Engineer: The target is cytidine deaminase from Saccharomycetaceae: MEIKSKLDGIEPTQVDRAILESQKAKSGSYSPYSKFRVGCCILTKDGTYITGSNVENATYGATICAERAAIVKAVTSSHRADWVCVAINSDMRDNYIPPCGICRQTIREFGKEDLPIIMTNCDTSVKKIMTLNELLPESFGPDHFHR

The starting minibinder is: GLYSKEELKKRRRKYKRMKELAKKNPKFKKEFKEFLDYVKKKGVKNEEKFYAYLTYFEFYLEENAEGDYPEYAPVFK

Computed backbone of the complex, before any changes:
């Protein structure tokens, strides 16, 4: 059997660590309004694990999702083009929660179309993996500015 | 280590349940055998690395089984 998956070429221990780091990242959440925590971990090519968690605002349009918190940290730490996978963990008990449209577009700015996005429920027993392109097909991005 | 004692315990239970399912389901037995052969071919000797490969196997089953093995749900709990 050859294991063919969206995770091909990524060390299995790094994948599991990214998932566990996304779960741990929820402890940094500021979510007093929803009481719903989300954590995110970006694994980079050099083996760096960059985490973020949601930061809610009383004006809900100003809320920063866990994915965007991790992304801004990654980009401002010179990790804007070397992402290997993204892991997302939430407080949902029975299912995973996919990223919202704003977060998908934000990932699109920096991630490759085949970038694996791993989504897990609170205890990681329910898992889903999709590529960025599957989550945001026919998307507008930086490549539309070349000529 | 990568896994806490709690995480190791959880993965040992998953592996045990996979072995039990393989005794009862011929299609799963074939896939599970192929997975174990794949891990052996990779030269995996470390317990933590083996359990990380179990995570890859879970994703493989999710991507390729399409609900053909509804009994996999007990294995993943």
């Amino acid at each position: 059997m050859e294991i063919k998956s969206k995770l091909d070429g990524i060390e299995p221990t790094q994948v599991d660590r990214a998932i566990l780091e996304s779960q741990k990242a929820k402890s940094g959440s500021y979510s007093p309004y929803s009481k719903f925590r989300v954590g995110c971990c970006i694994l980079t090519k050099d083996g760096t694990y960059i985490t973020g968690s949601n930061v809610e605002n009383a004006t809900y349009g100003a809320t920063i999702c866990a994915e965007r918190a991790a992304i801004v940290k990654a980009v401002t730490s010179s990790h804007r083009a070397d992402w290997v996978c993204v892991a997302i963990n939430s407080d949902m008990r029975d299912n995973y929660i996919p990223p919202c449209g704003i977060c998908r577009q934000t990932i699109r700015e920096f991630g490759k179309e085949d970038l694996p996005i791993i989504m897990t429920n609170c205890d990681t027993s329910v898992k889903k993996i999709m590529t960025l392109n599957e989550l945001l097909p026919e998307s507008f991005g930086p490549d539309h500015f070349h000529r | 280590g990568l896994y806490s004692k709690e995480e190791l315990k959880k993965r040992r239970r998953k592996y045990k349940r996979m072995k039990e399912l393989a005794k009862k389901n011929p299609k799963f037995k074939k896939e599970f055998k192929e997975f174990l052969d794949y891990v052996k071919k990779k030269g995996v000797k470390n317990e933590e690395k083996f359990y990380a490969y179990l995570t890859y196997f879970e994703f493989y089953l999710e991507e390729n089984a399409e609900g053909d093995y509804p009994e996999y749900a007990p294995v993943f709990k």

Analyst: Every structure and binding effect discussed here is computed, not measured.

Engineer: Does F59Y in the binder do anything to binding at all?

Analyst: Yes, it greatly weakens predicted binding. F59, on the binder's third helix, rests against target L7, I19, I118, K127 and I129. A hydroxyl may be unwelcome in that largely nonpolar patch, but the mutant can't be placed reliably, so its contacts are unknown.

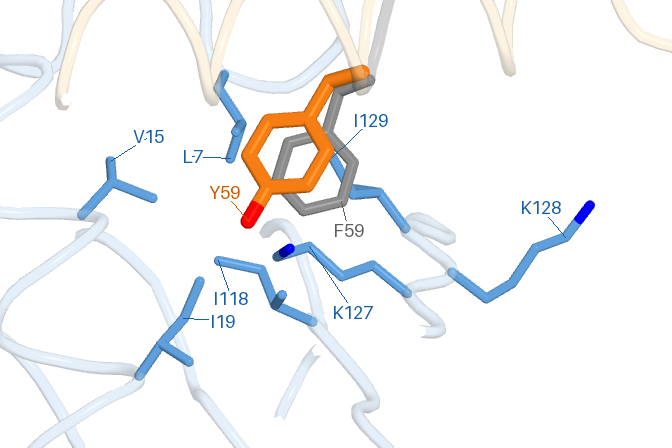
F59Y near target L7, I19, I118, K127 and I129, with the old side chain gray, the new one orange and target residues blue. Dashes in these pictures mark polar contacts in a single prediction; the description keeps to bonds found in a majority of the models.

Engineer: What's the verdict on F35Y?

Analyst: Favourable: predicted binding improves, and this mutant becomes the current lead. The ring, on the second helix, trades target M1 for I3, and binder Y60 also reaches I3. Better packing against the target's N-terminal loop may be the reason.

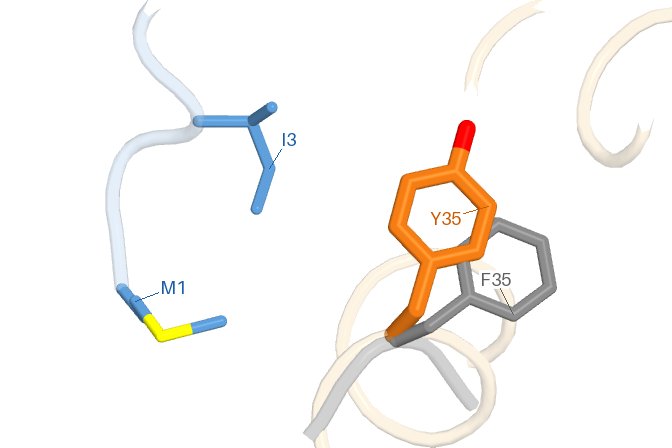
F35Y with target M1 and I3.

Engineer: Is R11M enhancing, neutral or detrimental for affinity?

Analyst: Strongly detrimental, in the prediction. R11, on the first helix, forms a salt bridge with target D16. Uncharged methionine can't replace that and finds no lasting partner, while binder E7 loses target L20.

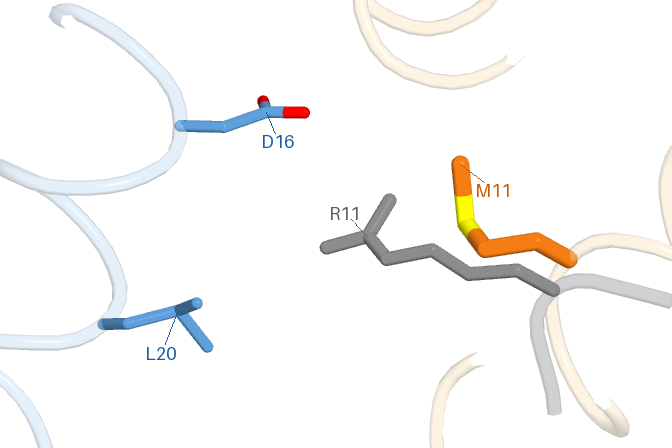
R11M with target D16 and L20.

Engineer: Does K77E make this a better binder?

Analyst: No, it's predicted to be a worse one. The binder's terminal lysine only grazes target S125 and V126, and glutamate holds no stable contact. Binder F59 also loses target I19. Charge reversal may matter, though such faint contacts explain little.

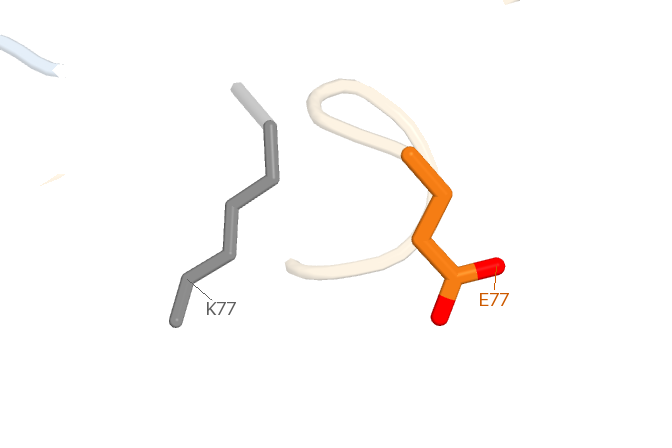
K77E, with the old binder overlaid on the new pose and no target residue near enough to draw.

Engineer: Does K77R affect binding?

Analyst: Not really, it's predicted to be about neutral, so K77 stays. Arginine also lacks a stable contact, and binder F59 again loses target I19. That points to charge, more than those losses, as glutamate's problem.

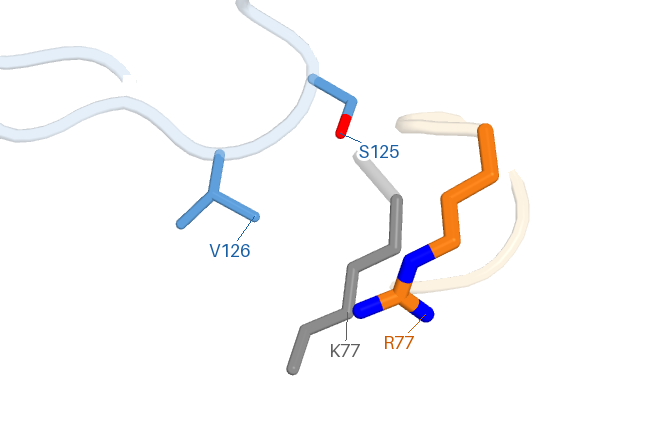
K77R with target S125 and V126.

Engineer: What's the verdict on R11E?

Analyst: Unfavourable, with much weaker predicted binding. The salt bridge to target D16 gives way to neighbouring negative charges. Repulsion probably hurts, but since methionine also fares badly, losing arginine appears costly in itself.

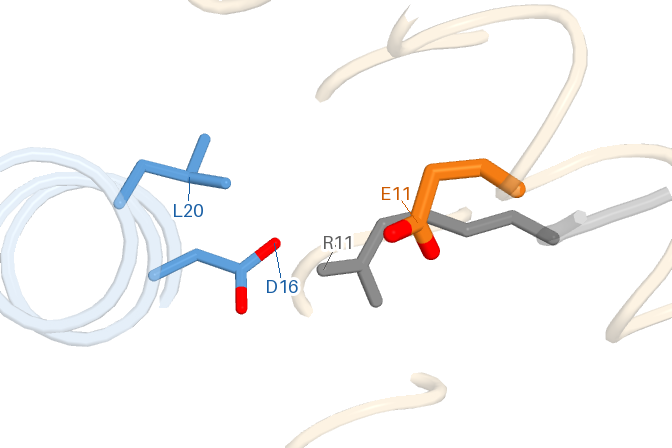
R11E with target D16 and L20.

Engineer: How would you classify Y3L together with F59W?

Analyst: Strongly detrimental to computed affinity. Y3, in the binder's opening loop, hydrogen-bonds to target D16 and lies against L20, whereas leucine merely brushes L20. Tryptophan gains target K128 but loses I19 and I118. Several other contacts shift too, and neither substitution can be blamed alone.

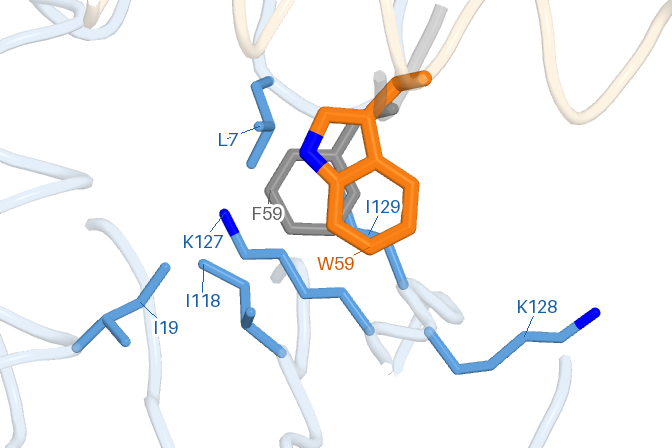
F59W with target L7, I19, I118, K127, K128 and I129.

Engineer: Is the binder better with N64D?

Analyst: No, it's expected to be worse. N64, on the third helix, skims target K4. Aspartate makes no lasting contact despite that lysine's opposite charge, and binder E34 loses target M1. The contacts offer no clear cause.

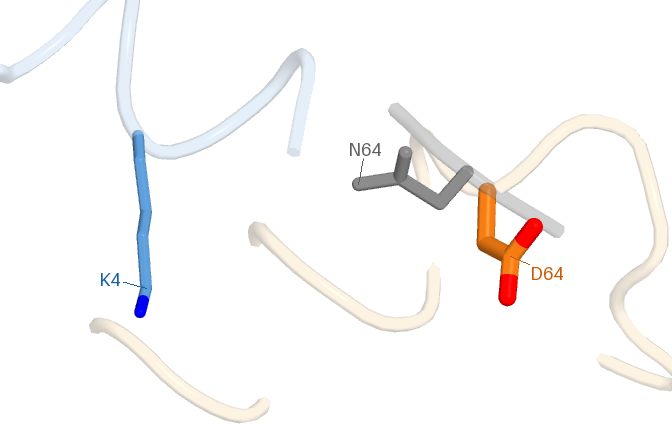
N64D with target K4.

Engineer: Does T55F do anything to binding?

Analyst: Yes, it sharply weakens modelled binding. T55, on the third helix, sits against target D16 and K127 and hydrogen-bonds to D16. Phenylalanine reaches target I19 but gives up that bond, while binder E7, Y35 and F59 lose target L20, I3 and I19, respectively. The ring may crowd the interface.

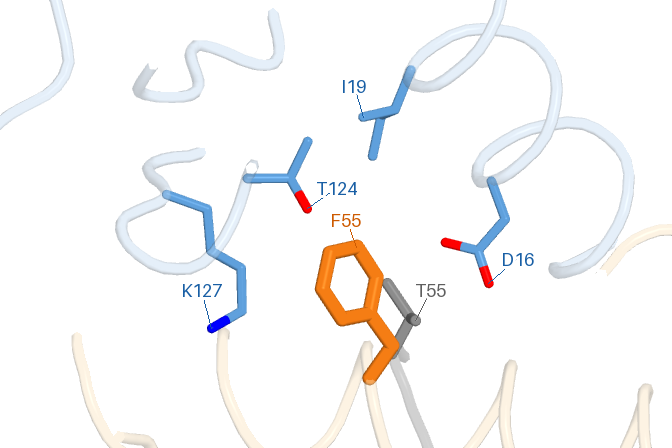
T55F with target D16, I19, T124 and K127.

Engineer: What's the verdict on L2F with F76L?

Analyst: Unfavourable, with weaker predicted binding. In the opening loop, phenylalanine keeps target L20 but loses R17. Near the binder's other end, light contact with target S125 and V126 shrinks to S125. Binder F59 also loses target I19. Either substitution could be responsible.

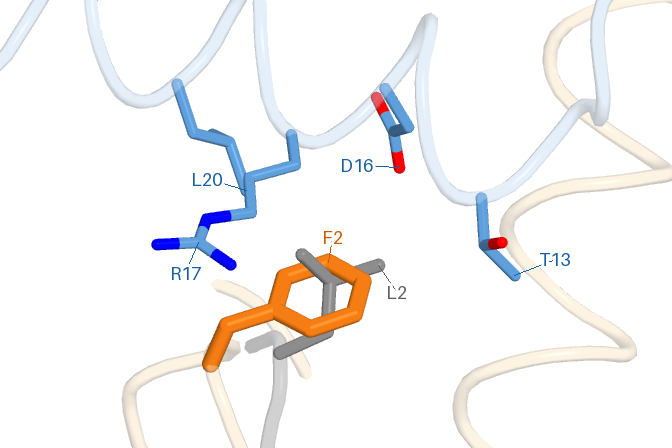
L2F with target T13, D16, R17 and L20.

Engineer: Classify E7Y plus E63S: enhancing, neutral or detrimental?

Analyst: Highly detrimental to predicted affinity. Tyrosine, on the first helix, keeps glutamate's contact with target L20, but serine, on the third, loses target K6. Binder F59 loses target I19 as well. Gains elsewhere, including a hydrogen bond from binder K14 to the target's S125 backbone, apparently don't compensate. The two effects can't be separated.

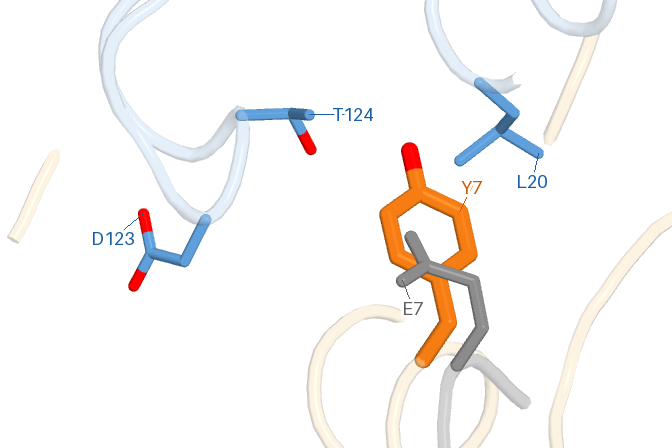
E7Y with target L20, D123 and T124.

Engineer: Do E7R and F59I make a better binder?

Analyst: No, a far worse one, by prediction. Arginine leaves target L20 for a hydrogen bond to Q23. Isoleucine keeps target L7, K127 and I129 but no longer reaches I19 or I118. This mutant doesn't tell us which change matters.

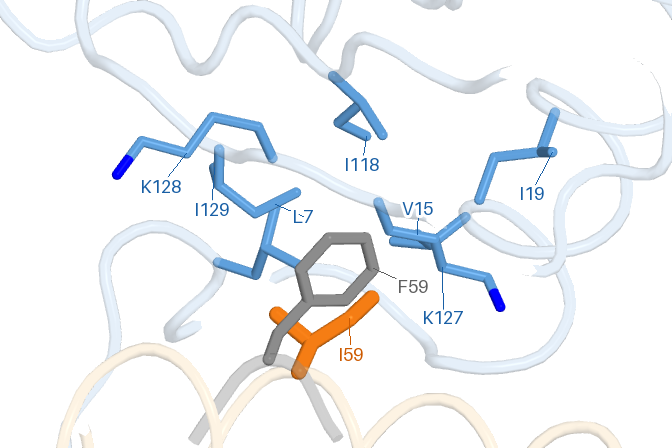
F59I with target L7, I19, I118, K127 and I129.

Engineer: Does A52Q change binding at all?

Analyst: Yes, predicted binding falls steeply. A52, on the third helix, nestles against target P12 and T13. Glutamine meets T13 and D16 instead, and although nearby binder residues gain contacts, binder L2 loses target R17 and binder E7 loses target L20. The space is probably too tight for a long side chain.

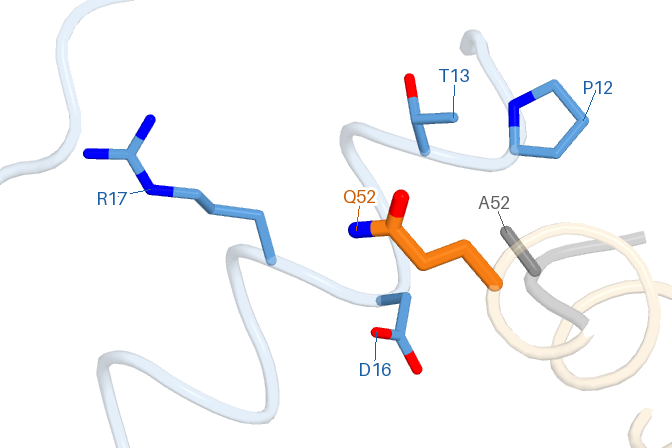
A52Q with target P12, T13, D16 and R17.

Engineer: And the verdict on E7A with K10R?

Analyst: Very unfavourable for computed binding. Both sit on the first helix. Arginine makes fuller contact with target D123, but alanine loses target L20. Every mutant replacing E7 so far fares badly, though always alongside another substitution.

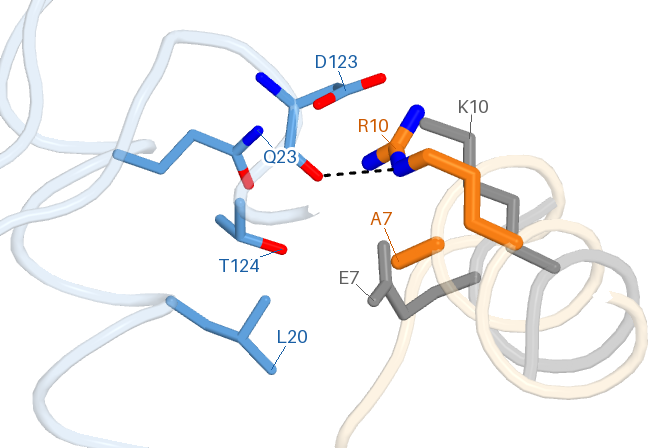
K10R and E7A with target L20, Q23, D123 and T124.

Engineer: How do you classify L2M with Y53R?

Analyst: Detrimental to modelled affinity. Methionine keeps target R17 and exchanges L20 for T13 and D16. Arginine, on the third helix, meets target P12 as tyrosine does. Losing the L20 contact or the ring against proline could each explain it.

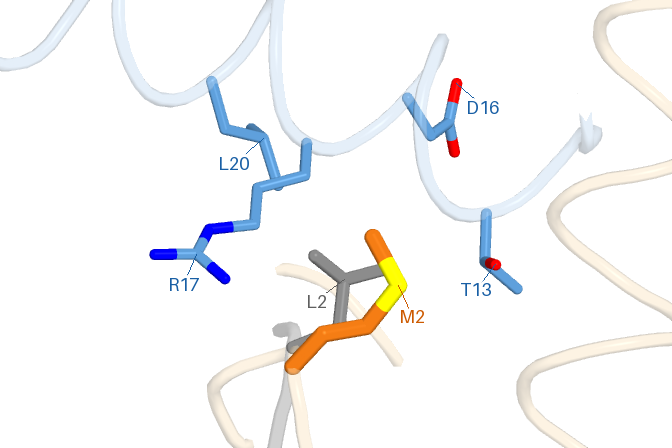
L2M with target T13, D16, R17 and L20.

Engineer: Do T55L and K77V improve the binder?

Analyst: No, they're predicted to worsen it. Leucine stays against target D16 and K127 without threonine's hydrogen bond, and valine only brushes target S125. The missing bond echoes T55F, but removing the binder's terminal lysine could contribute.

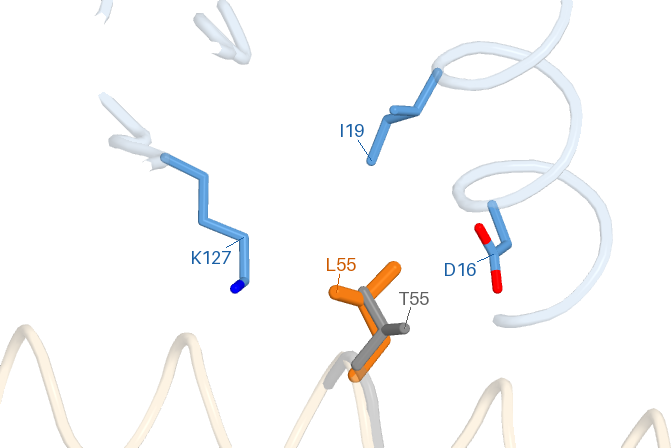
T55L with target D16, I19 and K127.

Engineer: Does Y56L with F59I do anything to binding?

Analyst: Yes, it strengthens predicted binding, and both join F35Y in the current lead. On the third helix, leucine keeps target P12 and V15, giving up L7 and a hydrogen bond to the I10 backbone. Isoleucine again keeps target L7, K127 and I129 while losing I19 and I118. Lost contacts don't explain a gain, though the smaller side chains may fit well together. F59I fares badly alongside E7R, so its partner matters, and neither substitution earns sole credit.

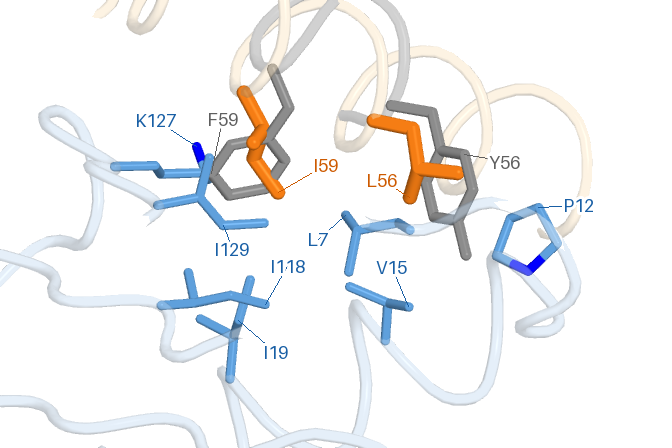
F59I and Y56L with target L7, P12, V15, K127 and I129.

Engineer: What's the verdict on E62Q?

Analyst: Very favourable: predicted binding improves greatly, making this the current lead. E62, on the third helix, only skims target V126, K127 and K128. Glutamine settles against V126 and K127 and hydrogen-bonds to the backbone of S125 and K127, while binder F76 gains firmer contact with target S125. Unlike glutamate, its amide can donate as well as accept hydrogen bonds, which probably suits this exposed backbone.

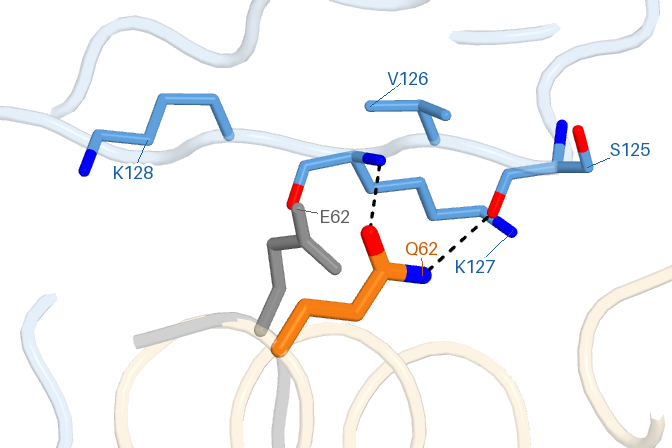
E62Q with target S125, V126, K127 and K128.

Engineer: Is A52G enhancing, neutral or detrimental?

Analyst: Detrimental to predicted affinity. Without alanine's methyl group, contact with target P12 and T13 becomes faint. Binder E63 and F76 also slip from target I129 and S125, respectively. Glycine may leave a gap and loosen the helix.

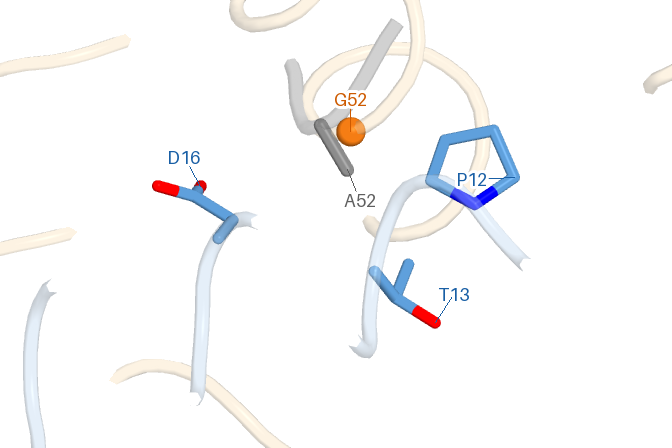
A52G with target P12, T13 and D16.

Engineer: Which design comes out best overall?

Analyst: The one carrying F35Y, Y56L, F59I and E62Q. It's predicted to bind far better than the start, with a confidently modelled interface: GLYSKEELKKRRRKYKRMKELAKKNPKFKKEFKEYLDYVKKKGVKNEEKFYAYLTLFEIYLQENAEGDYPEYAPVFK

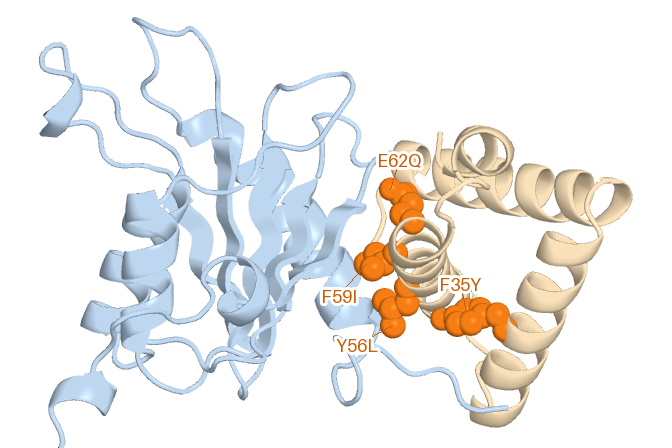
The final complex, with the target pale blue, the binder pale orange and side chains that differ from the start as orange spheres.

Engineer: What does this target want from a binder?

Analyst: The predictions favour polar partners for target D16: a salt bridge from binder R11 and hydrogen bonds from Y3 and T55. They also favour a neutral amide at binder position 62, facing the backbone of target S125 and K127.

For packing, they favour alanine at 52 against target P12 and T13, tyrosine at 35 against target I3, and leucine at 56 paired with isoleucine at 59 across target L7, P12, V15 and I129. Keeping binder E7 beside target L20 looks prudent, on less direct evidence.

They disfavour replacing the binder's R11, bulky nonpolar groups at 55, tyrosine at 59, glutamine or glycine at 52, and acidic residues at 64 or 77.